# An antibody Fv against a lysine-rich face of dTDP-4-dehydrorhamnose 3,5-epimerase

One lysine stands out on this face of bacterial dTDP-4-dehydrorhamnose 3,5-epimerase. It lies in a loop near the target's C-terminus, where both chains of the starting antibody Fv meet it, the heavy chain with tyrosines and the light chain with an aspartate. All structures and effects on binding described here come from computation, and none has been measured.

Target sequence: MKFKSLNISGVYKIIPKKLKDTRGFFLRNICEKILKKNKINFNVKQCNLSFNKKKFTFRGFHYSTNKHQENKILCVVNGKIENHIIDLRKNSKTFLKKTKVILDSKNNNLIYIPSGCANGFLTLENDTLVHYYMDNFFSENSKVYKGFRFDDPLFTIKFRKQPLIISKKDKEYKNITLY

Starting design: VH: DVQLQESGPSLVKPSQTLSLTCSVTGDSVALNYWSWIRKFPGNRLEYMGYVYYKGRTRYNPSLKSRISITRDTSKNQYYLDLNSVTTEDTATYYCANGDLEYWGQGTLVTVSA VL: DIVLTQSPATLSVTPGNSVSLSCRASQSVGDLLHWYQQKSHESPRLLIKYESERASGIPSRFRGRGRGTRFRLSINSVETEDFGMYFCQQDDGDLDTFGGGTKLEIK

Structure prediction before any mutation:
């Protein structure tokens, strides 16, 4: 299992080791011991599935406030996504930097996203199933969760395809305000 | 399959405007971003700029006062206009999709008196 | 702007030998670094995307690696069809940029 730094501090692409034989492959998708050895203190508290029937479905951009720390690890069980990350941590050396990562069911890579980074993904295939882990429980206090528009002019995110399907909630976000 | 094809003049006089058309099939000009790139003699590539949905553009700062990239979504085409050309603008011009995965064949434009 | 510096400018190789081409970015670009091949009278052809992922139809003798600011394209057992220009390109900044290219030629 290899951990690869990206251009946002604390964001890692995780490349699992596949053990192959005539039946297919086995890999450790998440292992707290291996994460700890790589200085990622991530204790799984909640796992979620996101099923996306149609390609070019967008979810995001979402982040949690400093009052609710929530690190995430995402992977794709079936299909393919273009995953976008924006660093909103005001004290980060990479504040306001953005990146994108392609995750799919063929490469089986995962992405570690620290709390305070915004996340959004665009599906590139039908029937895309995203599986992600959180090191905190979902908070019942809706005020700890924030979002902003996919087309926010501050970030100028260039999607491979203009998002075609976006939920009402995600369409109703405003552009981000940085106070 | 996405296909792109450049069209326009092969010879332009100095101080004139270089105008090229890119015709796109297999994808929508309206829904993606689309690029112009040129290759100079000596094999140097220069990214010139893109047009995105709603007609938003970004241009290479070295070209900003001279370049315009526009689109016609009804024809599924997008265009390059480069004003006030000099012999230094002699290059092979390519249109390409935003990811630079699909390229046109390229068109050589010579700027000569 | 993010400057990509490729080296060497020209690399002479006998077919069957292996080579490695370098691209250095002026700042970290994560894995948003891509490699293209361009043969005479052809359009650029995408070889490697996202640092290490081979594009569709690209032979396994082409391998990309790197991180942050330093990237390499390896070609194992160079074949006669591999001669031509090689460019790195980044799409992390506001605008894409290309390296100056490496010409791969027969020794």
């Amino acid at each position: 299992m290899k951990f690869k730094s990206l251009n946002i501090s604390g964001v890692y692409k995780i490349i699992p080791k596949k053990l192959k034989d005539t039946r297919g492959f086995f890999l450790r998708n998440i292992c707290e011991k291996i994460l700890k050895k790589n200085k990622i203190n991530f204790n799984v508290k909640q796992c979620n599935l996101s099923f996306n029937k149609k390609k070019f479905t967008f979810r995001g951009f979402h982040y949690s406030t400093n009052k609710h720390q929530e690190n995430k690890i995402l992977c794709v069980v079936n299909g393919k996504i273009e995953n976008h990350i924006i660093d909103l941590r005001k004290n980060s050396k990479t504040f306001l930097k953005k990146t994108k990562v392609i995750l799919d069911s063929k490469n089986n890579n995962l992405i570690y996203i620290p709390s305070g980074c915004a996340n959004g993904f665009l599906t590139l295939e039908n029937d895309t199933l995203v599986h992600y882990y959180m090191d905190n429980f979902f908070s019942e206090n809706s005020k700890v969760y924030k979002g902003f528009r996919f087309d926010d002019p501050l970030f100028t995110i260039k999607f491979r395809k203009q998002p075609l399907i976006i939920s009402k909630k995600d369409k109703e976000y405003k552009n981000i305000t940085l106070y | 399959d996405v296909q792109l094809q450049e069209s326009g003049p092969s010879l332009v006089k100095p101080s004139q405007t270089l105008s090229l058309t890119c015709s796109v099939t297999g994808d929508s000009v309206a829904l993606n971003y689309w690029s112009w790139i040129r290759k100079f003699p000596g094999n140097r590539l220069e990214y010139m700029g893109y047009v995105y949905y709603k007609g938003r553009t970004r241009y290479n700062p070295s070209l900003k006062s001279r370049i315009s990239i526009t689109r016609d979504t009804s024809k599924n085409q997008y265009y390059l206009d480069l004003n006030s050309v000099t012999t230094e603008d002699t290059a092979t011009y390519y249109c390409a999709n935003g990811d630079l995965e699909y390229w046109g064949q390229g068109t050589l434009v010579t700027v000569s008196a | 702007d993010i400057v990509l510096t490729q080296s060497p400018a020209t690399l002479s190789v006998t077919p069957g030998n292996s080579v490695s081409l370098s691209c250095r970015a002026s700042q970290s670009v994560g894995d948003l670094l891509h490699w293209y091949q361009q043969k005479s009278h052809e359009s650029p052809r995408l070889l490697i995307k996202y640092e290490s992922e081979r594009a569709s139809g690209i032979p396994s003798r082409f391998r990309g690696r790197g991180r942050g600011t330093r990237f390499r394209l390896s070609i194992n057992s160079v074949e006669t069809e591999d001669f031509g220009m090689y460019f790195c390109q980044q799409d992390d900044g506001d605008l894409d940029t290309f390296g100056g290219g490496t010409k791969l030629e027969i020794k």

Residues are numbered sequentially along each chain, without an antibody numbering scheme. Binder residues are marked heavy or light, and the others belong to the target.

The shared lysine is K158. Its loop, running from T156 to L164, mainly faces the heavy chain. The light chain covers strands bearing K4, K13, K100 and I102, along with the loop residues L6 and N7. Each design alters the current lead, initially the starting Fv, and is compared with it.

## The heavy chain along the K158 loop

The first design makes the change heavy L31->F in CDR-H1, and predicted binding is greatly reduced. The leucine rests against Q162, and the two residues share a main-chain hydrogen bond. Phenylalanine gives no reliable model of the complex, so its contacts cannot be described. A rigid ring may fit poorly where the backbones come so close, and leucine stays.

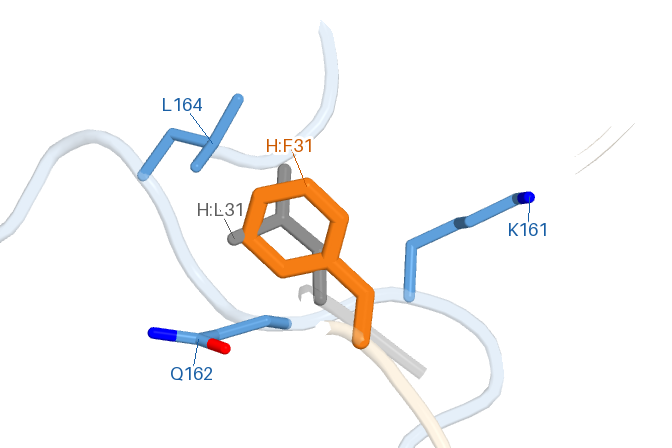
Heavy L31->F near K161, Q162 and L164, with the old side chain in gray, the new one in orange and the target's residues in blue. Each close-up shows one of several predicted models, with close polar atoms joined by dashes; the text counts only contacts that most of the models share.

With heavy Y53->F in CDR-H2, predicted binding is improved. Tyrosine lies against Q162 alone, whereas phenylalanine also reaches F159 and K161. Removing the hydroxyl probably lets the ring settle against nonpolar parts of the loop without burying a polar group. This design becomes the current lead.

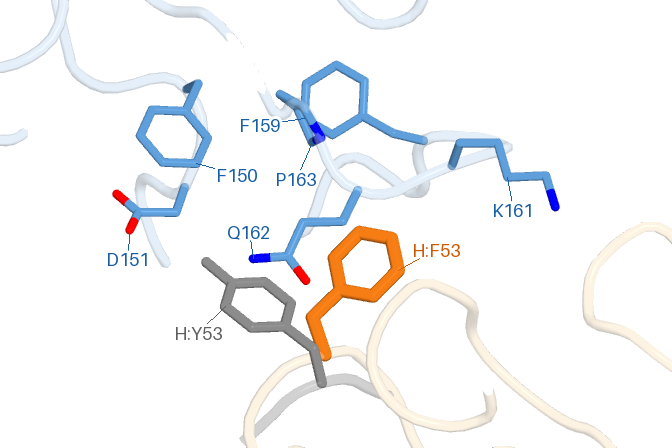
Heavy Y53->F with F150, D151, F159, K161, Q162 and P163.

Heavy Y50->T, in the same CDR, sharply reduces predicted binding. The tyrosine lies against K158, and an aromatic face suits both the hydrocarbon stem and the charged tip of a lysine. Threonine offers no such face, which may be why the complex can no longer be placed with confidence. The change is discarded.

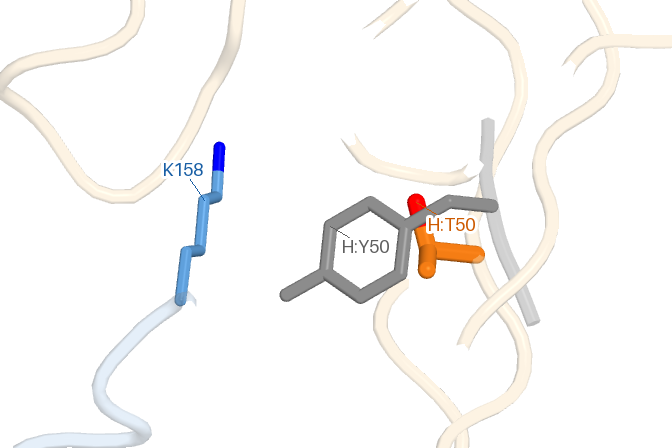
Heavy Y50->T beside K158.

Further along CDR-H2, heavy R56->G reduces predicted binding. The arginine only grazes T156 and I157, and glycine keeps no consistent contact. So faint an interaction hardly explains the loss, although glycine might also loosen the CDR. Arginine is retained.

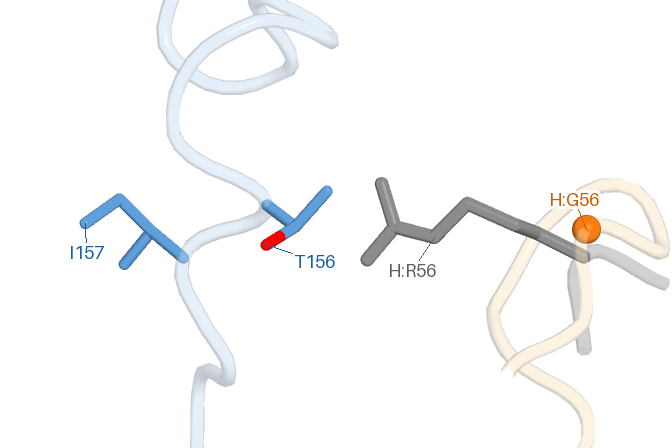
Heavy R56->G near T156 and I157.

## Where the chains meet at K158

Light D94->E in CDR-L3 leaves predicted binding essentially unchanged. Both acids merely brush K158, so the extra methylene preserves the charge without finding a new partner. The current lead keeps aspartate.

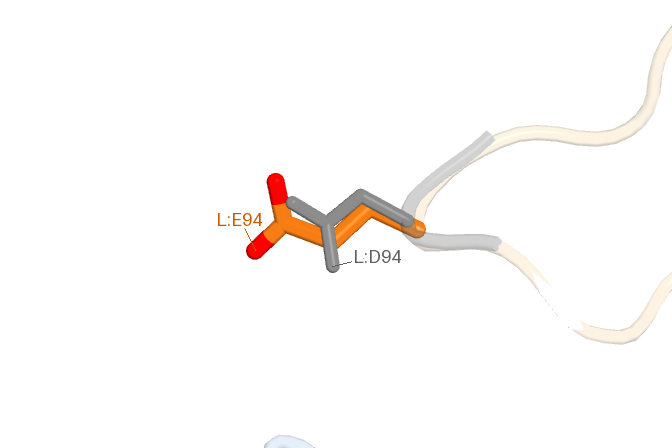
Light D94->E, with no target residue near enough to be drawn.

The next design combines heavy Y33->T in CDR-H1 with heavy Y50->F in CDR-H2, and predicted binding is heavily reduced. Both new side chains still touch K158, as the tyrosines do, and heavy F50 adds T156. Their neighbours, however, rearrange. Heavy Y52 loses its contact with K158 and its hydrogen bond to the F159 backbone, while heavy N32 loses a hydrogen bond to K161. Heavy F53 gains contacts with F150 and D151, and heavy R56 bonds to the D151 backbone.

This pattern suggests that the heavy chain has shifted to a less favorable position. Neither change can be blamed individually, and both are dropped.

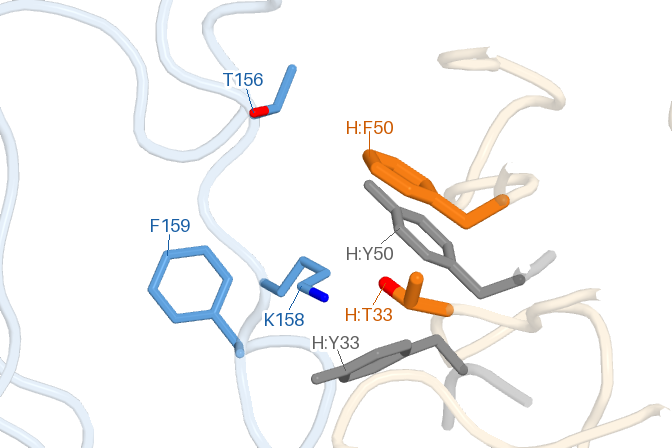
Heavy Y33->T and heavy Y50->F with T156, K158 and F159.

## The light chain along the K100 strand

Predicted binding is greatly reduced by light D91->Y in CDR-L3. The aspartate forms a salt bridge with K100. Tyrosine still hydrogen-bonds to that lysine and lies against it, and heavy F53 picks up P163, but the charge pairing is gone. K100 appears to need a compact acidic partner here, so aspartate remains.

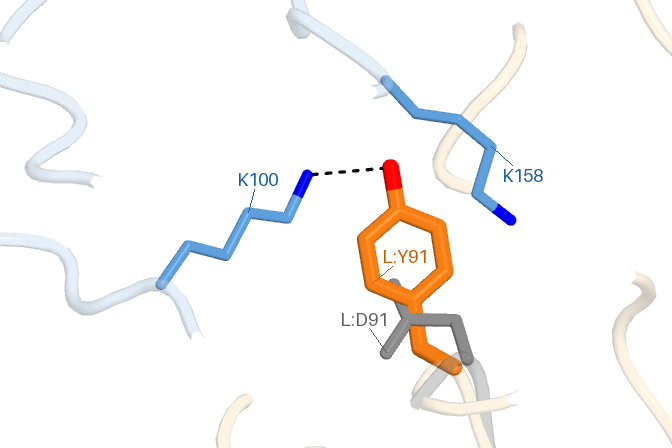
Light D91->Y with K100 and K158.

Light L32->N in CDR-L1 improves predicted binding. Leucine simply rests on K100, while asparagine keeps that contact and adds a hydrogen bond to the K100 backbone. Nearby, light S28 gains contact with N7, and light D31 lies closer against K13. A small neutral amide seems well suited to the exposed main chain of this strand. The design takes over as the current lead.

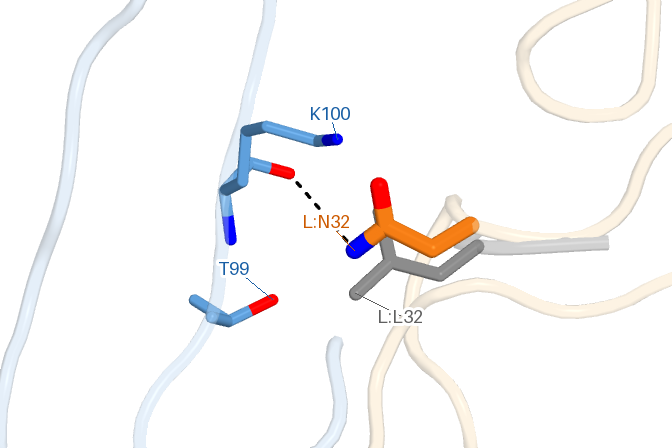
Light L32->N beside T99 and K100.

Pairing light Q27->R with light N32->K, both in CDR-L1, reduces predicted binding. The glutamine has only a glancing contact with K97, and arginine has no stable partner. Lysine preserves the asparagine's interactions with K100 and adds a hydrogen bond to T99. Elsewhere, light S28 leaves N7 and light D31 loses its close fit against K13, although it gains L6 and heavy L31 gains L164.

Adding positive charge opposite a lysine-rich surface is a plausible cause of the loss, but the two changes cannot be separated. Neither is carried forward.

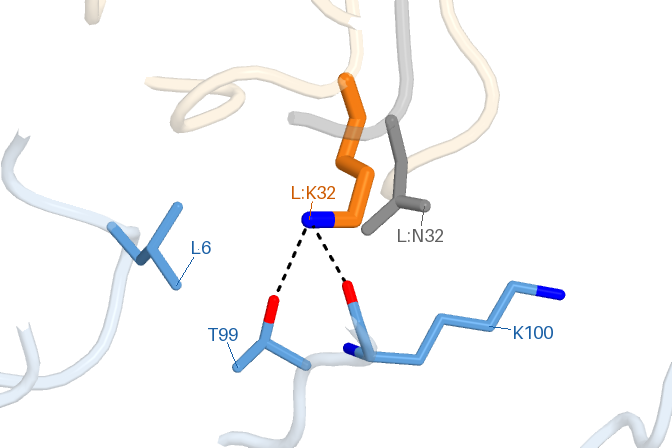
Light N32->K with L6, T99 and K100.

## Contacts at K4, R160 and T156

After light E51->I in CDR-L2, predicted binding is about the same. The glutamate lies against K4 and forms a salt bridge with it, whereas isoleucine has no lasting contact. The hydrogen bond from heavy N32 to K161 also disappears. The K4 bridge evidently adds little, perhaps because water competes for it. With nothing gained, glutamate stays.

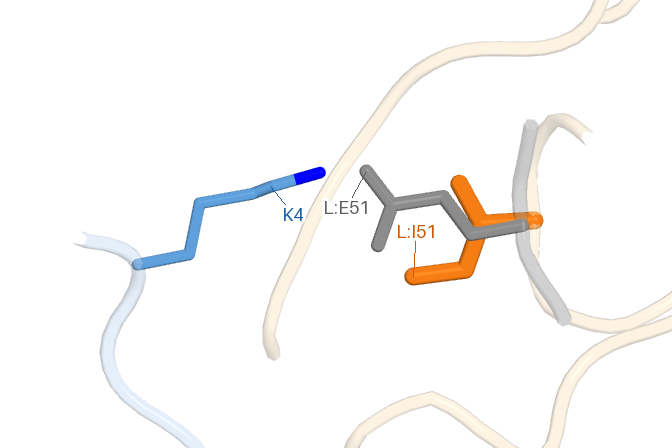
Light E51->I near K4.

Heavy N32->A in CDR-H1 and heavy D99->E in CDR-H3 together improve predicted binding. Alanine gives up the asparagine's hydrogen bond and close contact with K161, only skimming that residue and R160. Glutamate maintains the aspartate's salt bridge with R160 and also lies along the arginine. Heavy Y33 now extends to F159 and R160, while light D31 fits less closely against K13.

A smaller side chain and a longer acid may together let the target loop sit more snugly, though their separate contributions are unknown. Both changes enter the current lead.

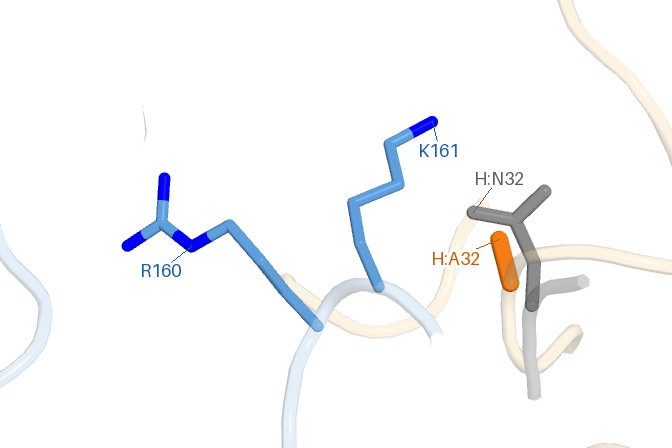
Heavy N32->A with R160 and K161.

Heavy R58->I in CDR-H2 makes no appreciable difference to predicted binding. Arginine has a marginal contact with T156, and isoleucine loses it, which fits a position at the fringe of the interface. The change is not adopted.

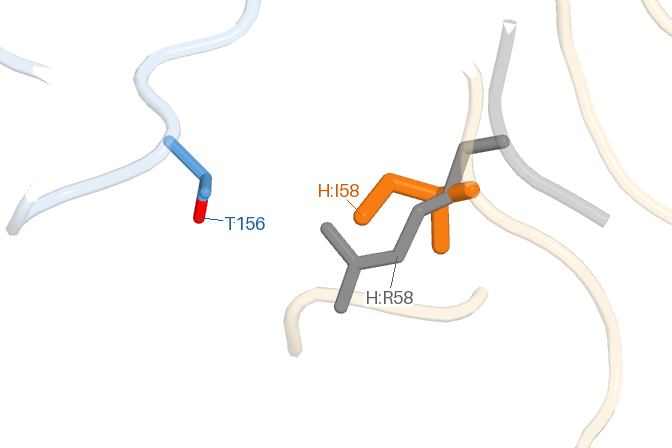
Heavy R58->I near T156.

## CDR-L1 between N7 and K100

With light N32->D, predicted binding is reduced. Aspartate is nearly the same shape as asparagine, yet it loses the hydrogen bond to the K100 backbone and scarcely reaches the residue. A salt bridge that light D94 makes with K98 in the current lead is lost too. The likely reason is that an amide can donate a hydrogen bond to a backbone carbonyl and a carboxylate cannot, however attractive the nearby lysines look. Asparagine is kept.

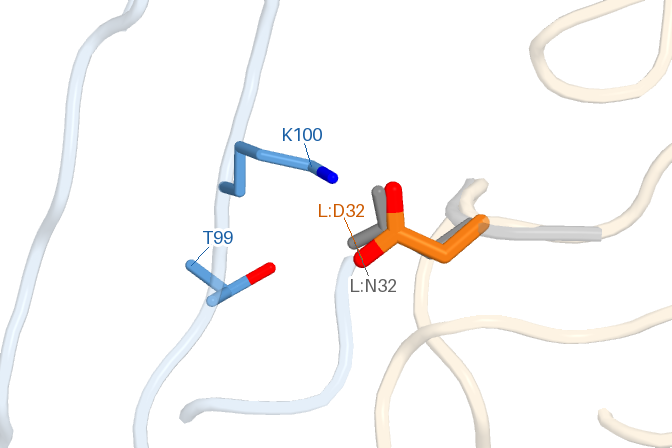
Light N32->D beside T99 and K100.

Light G30->A reduces predicted binding. Glycine sits just within reach of L6, N7 and T99. Alanine makes firmer contact with L6 and N7, but light N32 no longer rests against K100. The added methyl may nudge CDR-L1 away from the strand or restrict its backbone, so glycine remains.

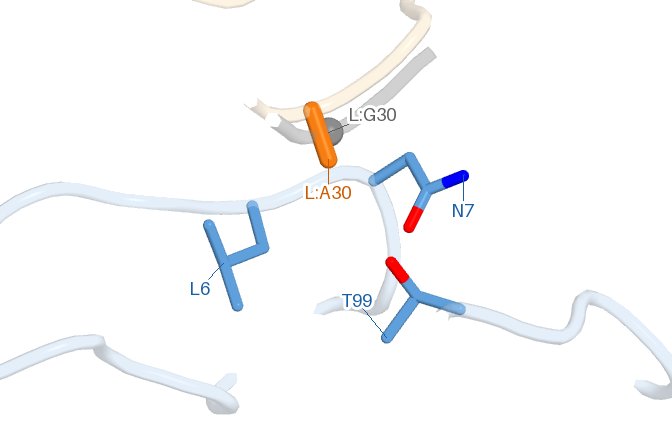
Light G30->A with L6, N7 and T99.

## The whole interface

The best design overall carries heavy N32->A, heavy Y53->F, heavy D99->E and light L32->N. Its predicted binding is greatly improved over the starting Fv, and its interface is modelled with confidence.

Final design: VH: DVQLQESGPSLVKPSQTLSLTCSVTGDSVALAYWSWIRKFPGNRLEYMGYVYFKGRTRYNPSLKSRISITRDTSKNQYYLDLNSVTTEDTATYYCANGELEYWGQGTLVTVSA VL: DIVLTQSPATLSVTPGNSVSLSCRASQSVGDNLHWYQQKSHESPRLLIKYESERASGIPSRFRGRGRGTRFRLSINSVETEDFGMYFCQQDDGDLDTFGGGTKLEIK

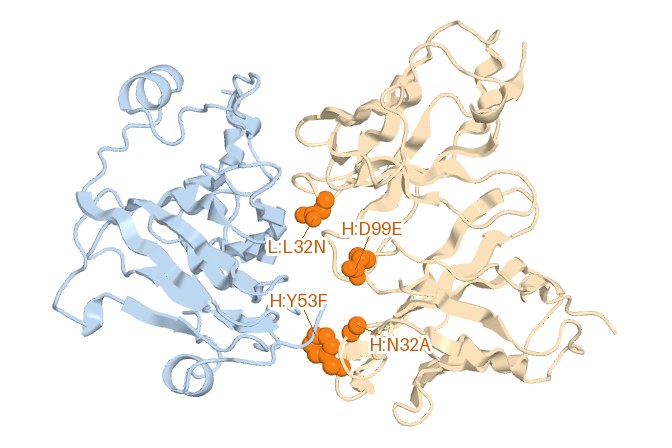
The whole final complex, with the target in pale blue, the binder in pale orange and the side chains that differ from the start as orange spheres.

Along the K158 loop, the predictions favor an aromatic surface supported by backbone hydrogen bonds. Heavy Y33, Y50 and Y52 surround K158, with heavy Y52 bonding to the main chain of I157 and F159. Phenylalanine at heavy 53 covers F159, K161 and Q162, and leucine at heavy 31 suits the close approach to Q162. Alanine at heavy 32 and glutamate at heavy 99 are favored as a pair around R160.

On the strands, the predictions favor an acid at light 91 for K100, a neutral amide at light 32 for the K100 backbone, and glycine at light 30. Other acids match the basic surface, including light D96 with K158, light D31 with K13 and heavy D27 with K161, although these are not tested individually. Light 51 and heavy 58 tolerate isoleucine, and light 94 tolerates glutamate, without predicted gain.

The predictions argue against a ring at heavy 31 or light 91, shrinking the tyrosines around K158, glycine at heavy 56, and extra positive charge in CDR-L1. Negative charge is no general remedy on this lysine-rich face, because at light 32 the target appears to want a neutral hydrogen-bond donor.